Mutating a minibinder against a Brevundimonas protein

The target is a DUF3168 domain-containing protein from Brevundimonas, possibly just one domain of it: MIDEAFDATQEQLLRDSRALADAMGGRVQLYGLSAPNDAPFPHIIHGESQILPDGDDCREAYEIYSTLYVWTRDDEQGPAVTKAQAKRIGGLVRSLLDIALPIPGFRTVEHRVESARYMPDADGLSALGVIEHRYWVEASA

The starting binder is: SSELDYPRKGESKEEAKKRQAKELEELEKIAKKKGNKANLRIIKFAKKLLENAPDGDRKAYMVQMLIKFLAENQ

Predicted structure:
Amino acid sequence: MIDEAFDATQEQLLRDSRALADAMGGRVQLYGLSAPNDAPFPHIIHGESQILPDGDDCREAYEIYSTLYVWTRDDEQGPAVTKAQAKRIGGLVRSLLDIALPIPGFRTVEHRVESARYMPDADGLSALGVIEHRYWVEASA
Amino acid sequence: SSELDYPRKGESKEEAKKRQAKELEELEKIAKKKGNKANLRIIKFAKKLLENAPDGDRKAYMVQMLIKFLAENQ
Repeated sequence: MIDEAFDATQEQLLRDSRALADAMGGRVQLYGLSAPNDAPFPHIIHGESQILPDGDDCREAYEIYSTLYVWTRDDEQGPAVTKAQAKRIGGLVRSLLDIALPIPGFRTVEHRVESARYMPDADGLSALGVIEHRYWVEASA
Repeated sequence: SSELDYPRKGESKEEAKKRQAKELEELEKIAKKKGNKANLRIIKFAKKLLENAPDGDRKAYMVQMLIKFLAENQ
């Protein structure tokens, strides 16, 4: 219930963002564990969420960590461009998801960006951004 | 560059998978000792990628990027 609803809510927010689509060359390329070997760049890998019970006898509540991976590559423009692209896309992911998420059946009590870090690969043509959000949610009514 | 076609020279895909699994276990021990919960979450995902994502050089490359990231962010 919460697991699928949480993931679907984050994915919908990302896929519906015109700003994110524009930053990614026209559409949001978003995948999970089964990203194809020829997935175009840039793309986002939706990591699995960690959902921890945080309720009591009186309420259903959860603490949730989510991680998204931004992966960019540009064979023509070089390493400074790919890292900057990863930071630009990652910044949009941070702001889009650092909100009170509209999860059906749940109210977001708190939210924050837990971390955002960026690293180029050894050849400098690719870059990885790792963005983690943290949420506290309670069942509505 | 051929970072997307990672395994190391002279290493089979099976050898690369074994090496990456071992590296993730070593990183996990460090993350547990330091209480680095963020890294533990990334390690859990990297292990799932290694075991469950479609086999190919892109998977090996992505797992290696995560290993490098984890090592630099202990």

All structures and changes in binding here are computed predictions, not measurements.

Do F to L at position 45 and E to I at position 72 strengthen or weaken the complex? In the baseline (the best binder so far, initially the starting one), F45 on helix 2 rests against target L33, I45, G47 and Y69, while E72 on helix 3 grazes target M119. The pair is predicted to weaken it greatly, leaving no reliable pose. A smaller side chain may underfill the patch beneath F45, though either mutation could be responsible.

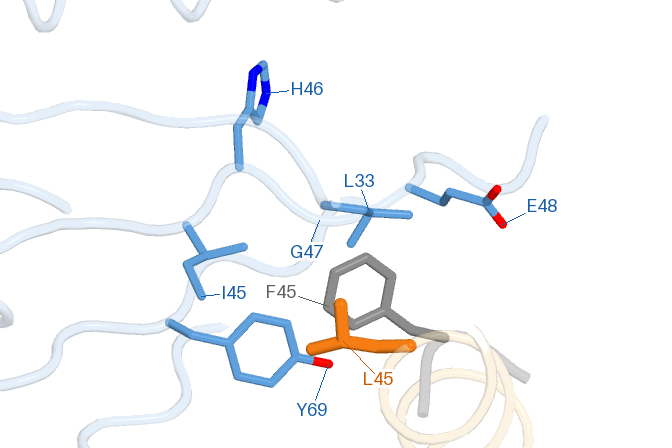
F to L at position 45 near target L33, I45 and Y69, with the old side chain gray, the new one orange and target residues blue. Throughout, dashed lines are the polar contacts of just the one model drawn; the text goes by what most predictions agree on, which may be fewer bonds.

Should we prioritize F to R at position 45, on that same patch? No, predicted binding falls sharply, and the mutant finds no dependable placement. A charged group is probably a poor substitute for an aromatic ring on this largely nonpolar surface.

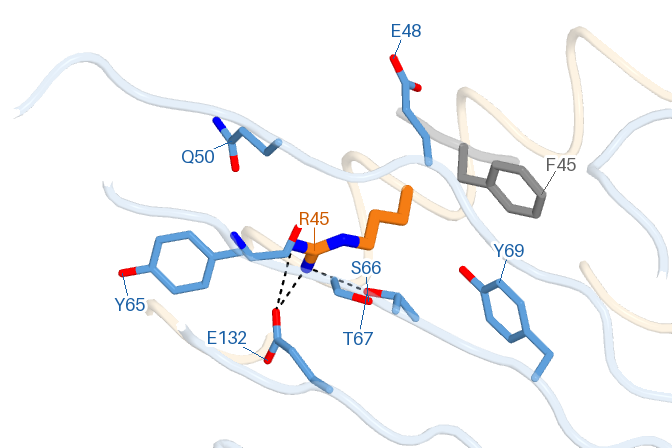
F to R at position 45, with target E48, Q50, Y65 and Y69.

How does R to D at position 58 compare with the baseline? On helix 3, R58 hydrogen-bonds to the backbone of target N37 and A39 and lies against N37, F41 and W71. The mutant probably underperforms by a wide margin. D58 touches N37 and bonds to the D38 backbone, but loses A39 and both rings. Aspartate seems too short, and cannot donate hydrogen bonds as arginine does.

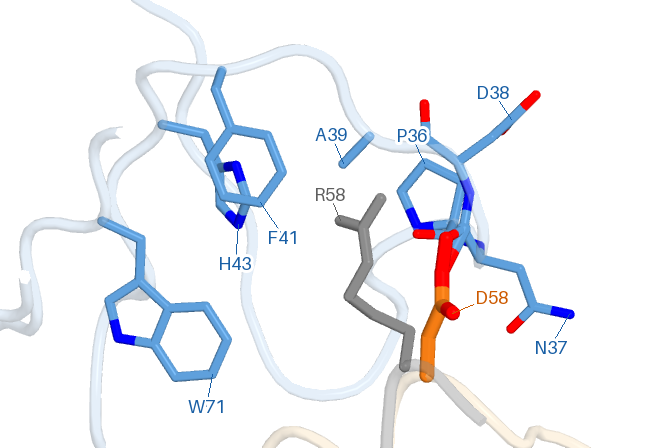
R to D at position 58, with target N37, D38, A39 and F41.

What do R to Q at position 58 and K to L at position 68 do to the complex? R58 holds the target's N37 loop, and K68 on helix 3 leans on target M119. Predicted binding barely moves. Q58 keeps N37, F41 and the A39 backbone bond, and L68 still meets M119. Neither positive charge appears essential.

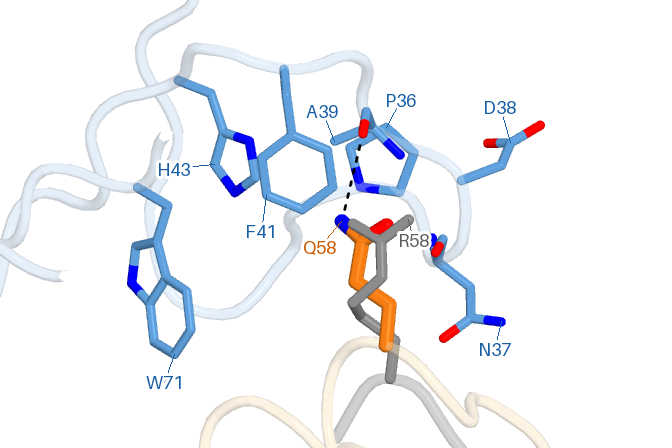
R to Q at position 58, with target N37, A39, F41 and W71.

Is R to H at position 41 worth making? On helix 2, R41 forms a salt bridge with target E132, hydrogen-bonds to Q50 and contacts Y65. No, binding is expected to drop steeply. H41 bonds instead to target T67 and the E48 backbone. Shorter and mostly uncharged, histidine apparently cannot replace arginine's network.

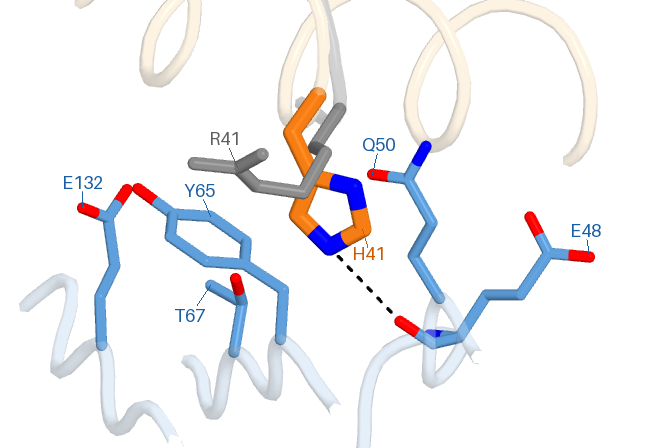
R to H at position 41, with target Q50, Y65, T67 and E132.

How does R to E at position 58 fare, given arginine's bonds to the backbone of the target loop? It probably underperforms, though less badly than aspartate. E58 reaches target N37 and F41 and gains a salt bridge with R73, but makes no backbone bonds. Since similarly sized glutamine was tolerated, a hydrogen-bond donor seems to matter here.

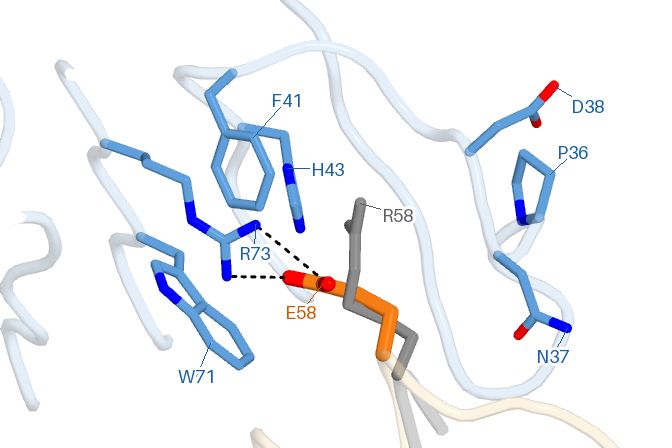
R to E at position 58, with target N37, F41 and R73.

Does E to D at position 3, a loop residue resting on target D123, strengthen or weaken the complex? Neither, by the prediction. The shorter D3 hardly reaches D123, and binder Y61 loses its hydrogen bond to target S126, suggesting that neither contact counts for much.

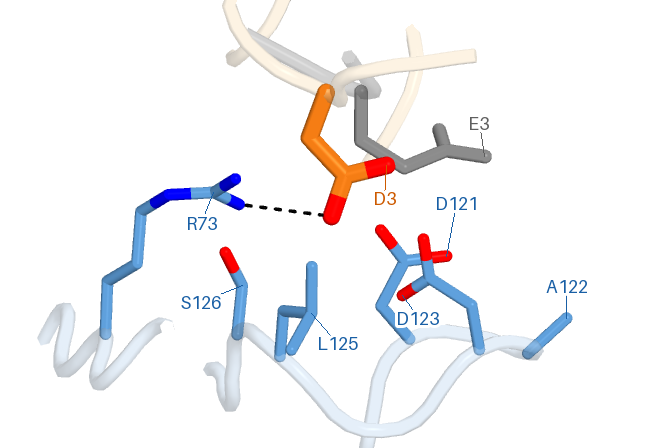
E to D at position 3, with target A122, D123 and S126.

Should we prioritize R to K at position 58 with F to E at position 69? R58 grips the target's N37 loop, while F69 on helix 3 covers target R117, M119, L128 and V130. No, computed binding falls. K58 preserves arginine's contacts, whereas E69 gains a salt bridge with R117 but leaves L128 and V130. That lost nonpolar cover is the likelier cause, though it is not tested alone.

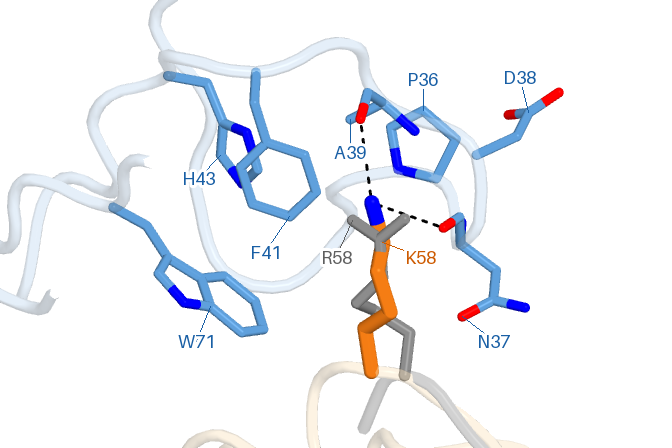
R to K at position 58, with target N37, A39, F41 and W71.

How do E to D at position 3, R to G at position 41, K to Y at position 48 and E to D at position 72 compare with the baseline? E3 meets target D123, R41 and K48 form salt bridges with target E132 and E48, and E72 skims target M119. The mutant probably does far worse, with no trustworthy pose. Removing both salt bridges is a plausible cause, since D3 alone was tolerated.

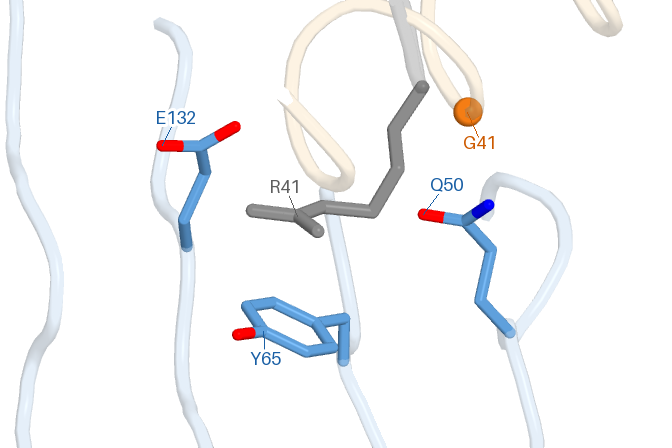
R to G at position 41, with target Q50, Y65 and E132.

What happens to the complex with L to H at position 4, R to K at position 58, L to F at position 66 and F to H at position 69? Loop residue L4 has no steady partner, R58 holds the target's N37 loop, L66 on helix 3 touches target Y69, and F69 covers the patch around target L128. It is predicted to be much weaker, and its geometry is uncertain. A more polar ring at 69 or crowding at 66 could contribute.

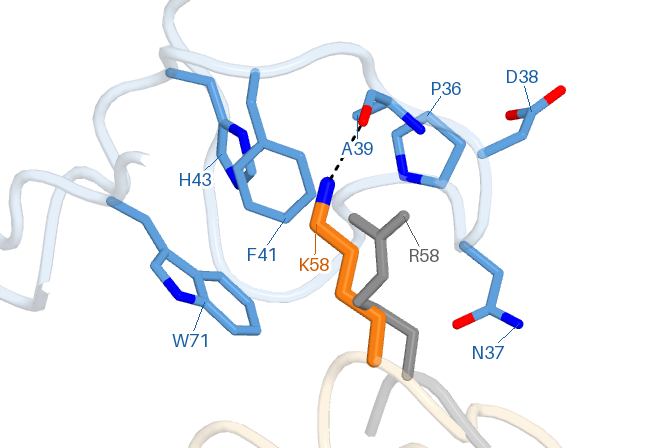
R to K at position 58, with target N37, A39 and F41.

Are M to Q at position 62 and K to D at position 68 worth prioritizing? M62 on helix 3 sits against target I45 and W71, and K68 against target M119. Yes, predicted binding rises, and this becomes the baseline. Q62 keeps W71 and adds a hydrogen bond to target H43, while D68 scarcely touches M119. Binder L66 now meets W71 as R58 and Y61 leave it, and E72 settles onto M119. The new bond may help, but the credit belongs to the pair.

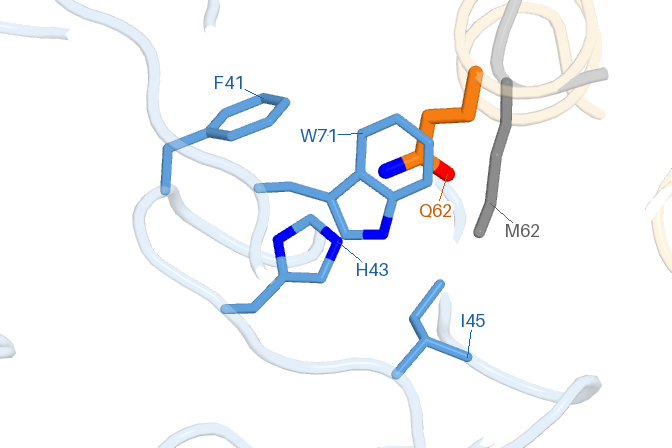
M to Q at position 62, with target H43, I45 and W71.

How does the binder fare with N to Y at position 39, R to I at position 41, R to K at position 58 and E to K at position 72? N39 on helix 2 brushes target R117, R41 pairs with target E132, R58 bonds to the target's N37 loop, and E72 lies on target M119. It probably underperforms badly, and cannot be placed with confidence. Isoleucine offers none of R41's polar bonds, making it one suspect among several.

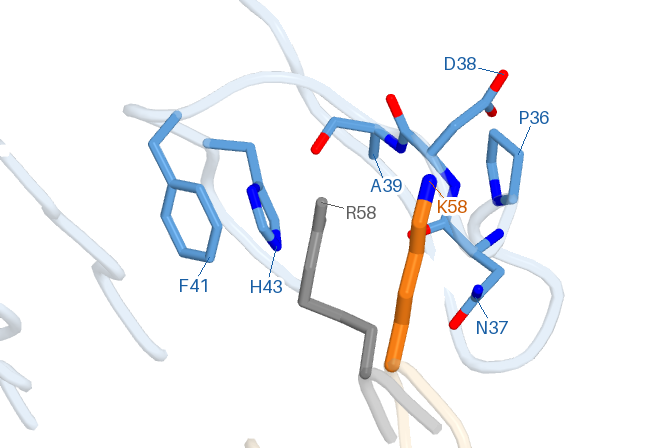
R to K at position 58, overlaid on the baseline pose, with target N37, A39 and F41.

Does R to Q at position 58, by itself, strengthen or weaken the current complex? R58 still bonds to the backbone of target N37 and A39 and touches F41. The mutation is predicted to strengthen it, and is carried forward. Q58 retains F41 and the A39 bond, while binder K59 gains contacts with target A35 and N37. A compact donor may let its neighbor settle against the loop. The earlier Q58 mutant, with M62 and L68, only broke even, so context seems to matter.

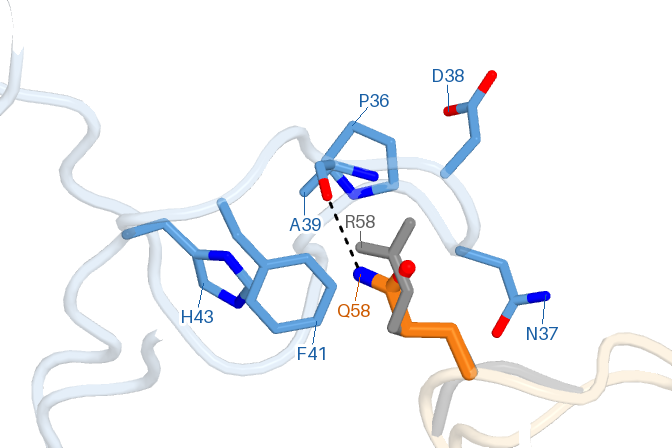
R to Q at position 58, with target N37, A39, F41 and H43.

Should we prioritize S to L at position 2, N to Q at position 39, Q to V at position 62 and E to F at position 72? S2, in a loop, and N39 only graze the target, Q62 bonds to target H43, and E72 rests on target M119. No, expected binding falls a long way, with no convincing pose. Valine cannot make the H43 bond, but methionine managed without it, so the cause remains unclear.

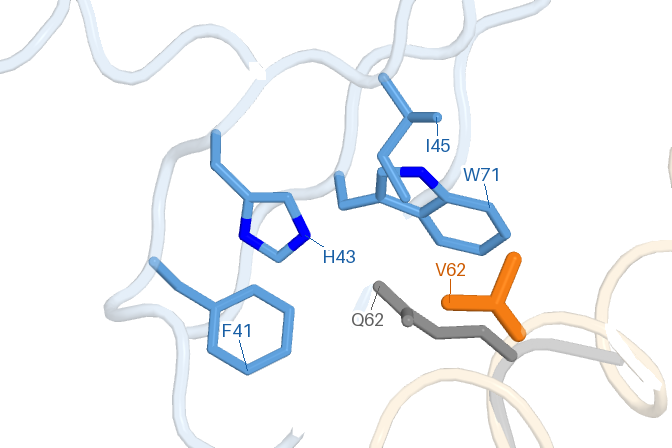
Q to V at position 62, overlaid on the baseline pose, with target H43, I45 and W71.

How does I to T at position 42, on helix 2 against target V130, compare with the baseline? It probably matches it, so I42 stays. T42 gives up V130 but touches and hydrogen-bonds to target Y69, apparently an even trade.

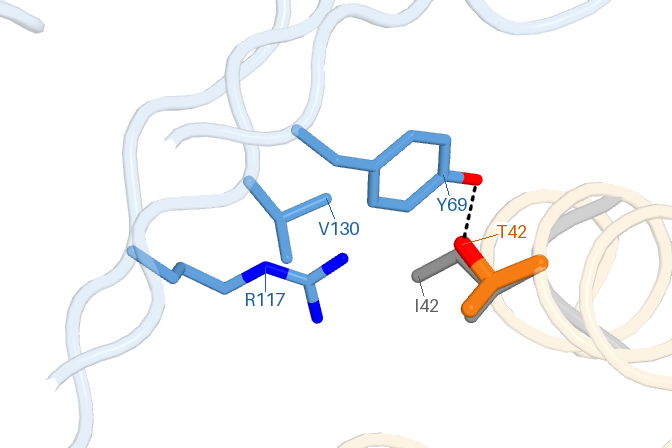
I to T at position 42, with target Y69, R117 and V130.

What do L to F at position 4, P to F at position 7, P to G at position 54 and G to S at position 56 do to the complex? All lie in loops: L4 now touches target R73, neither proline has a steady partner, and G56 skims target N37. They are predicted to strengthen it, and all are kept. F4 reaches target F41 as well as R73, and S56 rests on N37, while F7 and G54 make no lasting contact. The E3 backbone also bonds to R73. Extra contact at this edge may explain the gain, though no mutation is isolated.

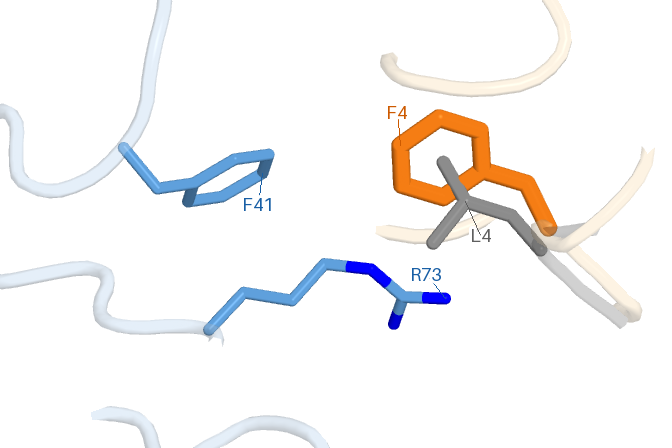
L to F at position 4, with target F41 and R73.

Are E to V at position 3, R to K at position 41, I to L at position 42 and L to W at position 66 worth making? E3's backbone bonds to target R73, R41 engages target Q50 and E132, I42 meets target Y69 and V130, and L66 meets target Y69 and W71. No, predicted binding drops heavily, and no pose is well supported. Lysine may not reproduce arginine's bonds, or tryptophan may be too bulky.

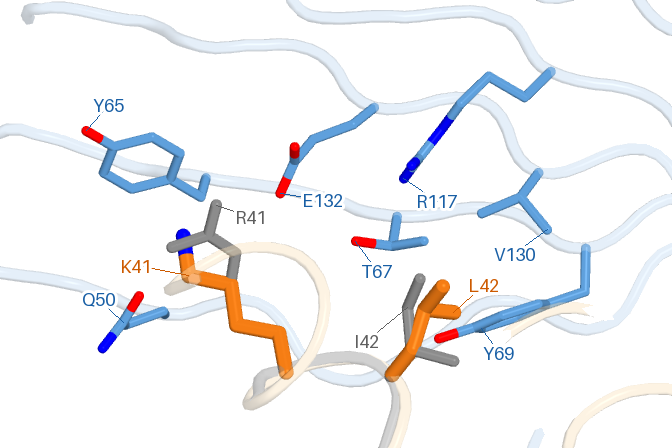
R to K at position 41 and I to L at position 42, overlaid on the baseline pose, with target Q50, Y69, V130 and E132.

The best design carries F4, F7, G54, S56, Q58, Q62 and D68, and is predicted to bind far better than the start, with a confidently modelled interface: SSEFDYFRKGESKEEAKKRQAKELEELEKIAKKKGNKANLRIIKFAKKLLENAGDSDQKAYQVQMLIDFLAENQ

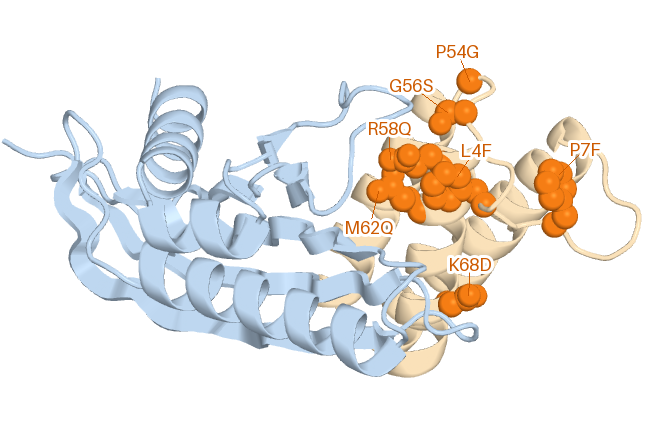
The final complex, with the target pale blue, the binder pale orange and side chains that differ from the start as orange spheres.

For this target, the predictions favor arginine at binder position 41, reaching target Q50 and E132, and phenylalanine at 45, over target L33, I45 and Y69. With less direct evidence, they favor phenylalanine at 69 over target L128 and V130, lysine at 48 beside target E48, and nonpolar M65 and L66 against target W71. Position 58 suits a hydrogen-bond donor that reaches the target's A39 backbone, preferably glutamine. Q62 beside target H43, F4 beside target F41 and S56 beside target N37 look useful, although each arrived with other mutations. The changes to avoid are acids at 58, replacing R41, and putting charge in place of F45 or F69, even where that buys a new salt bridge.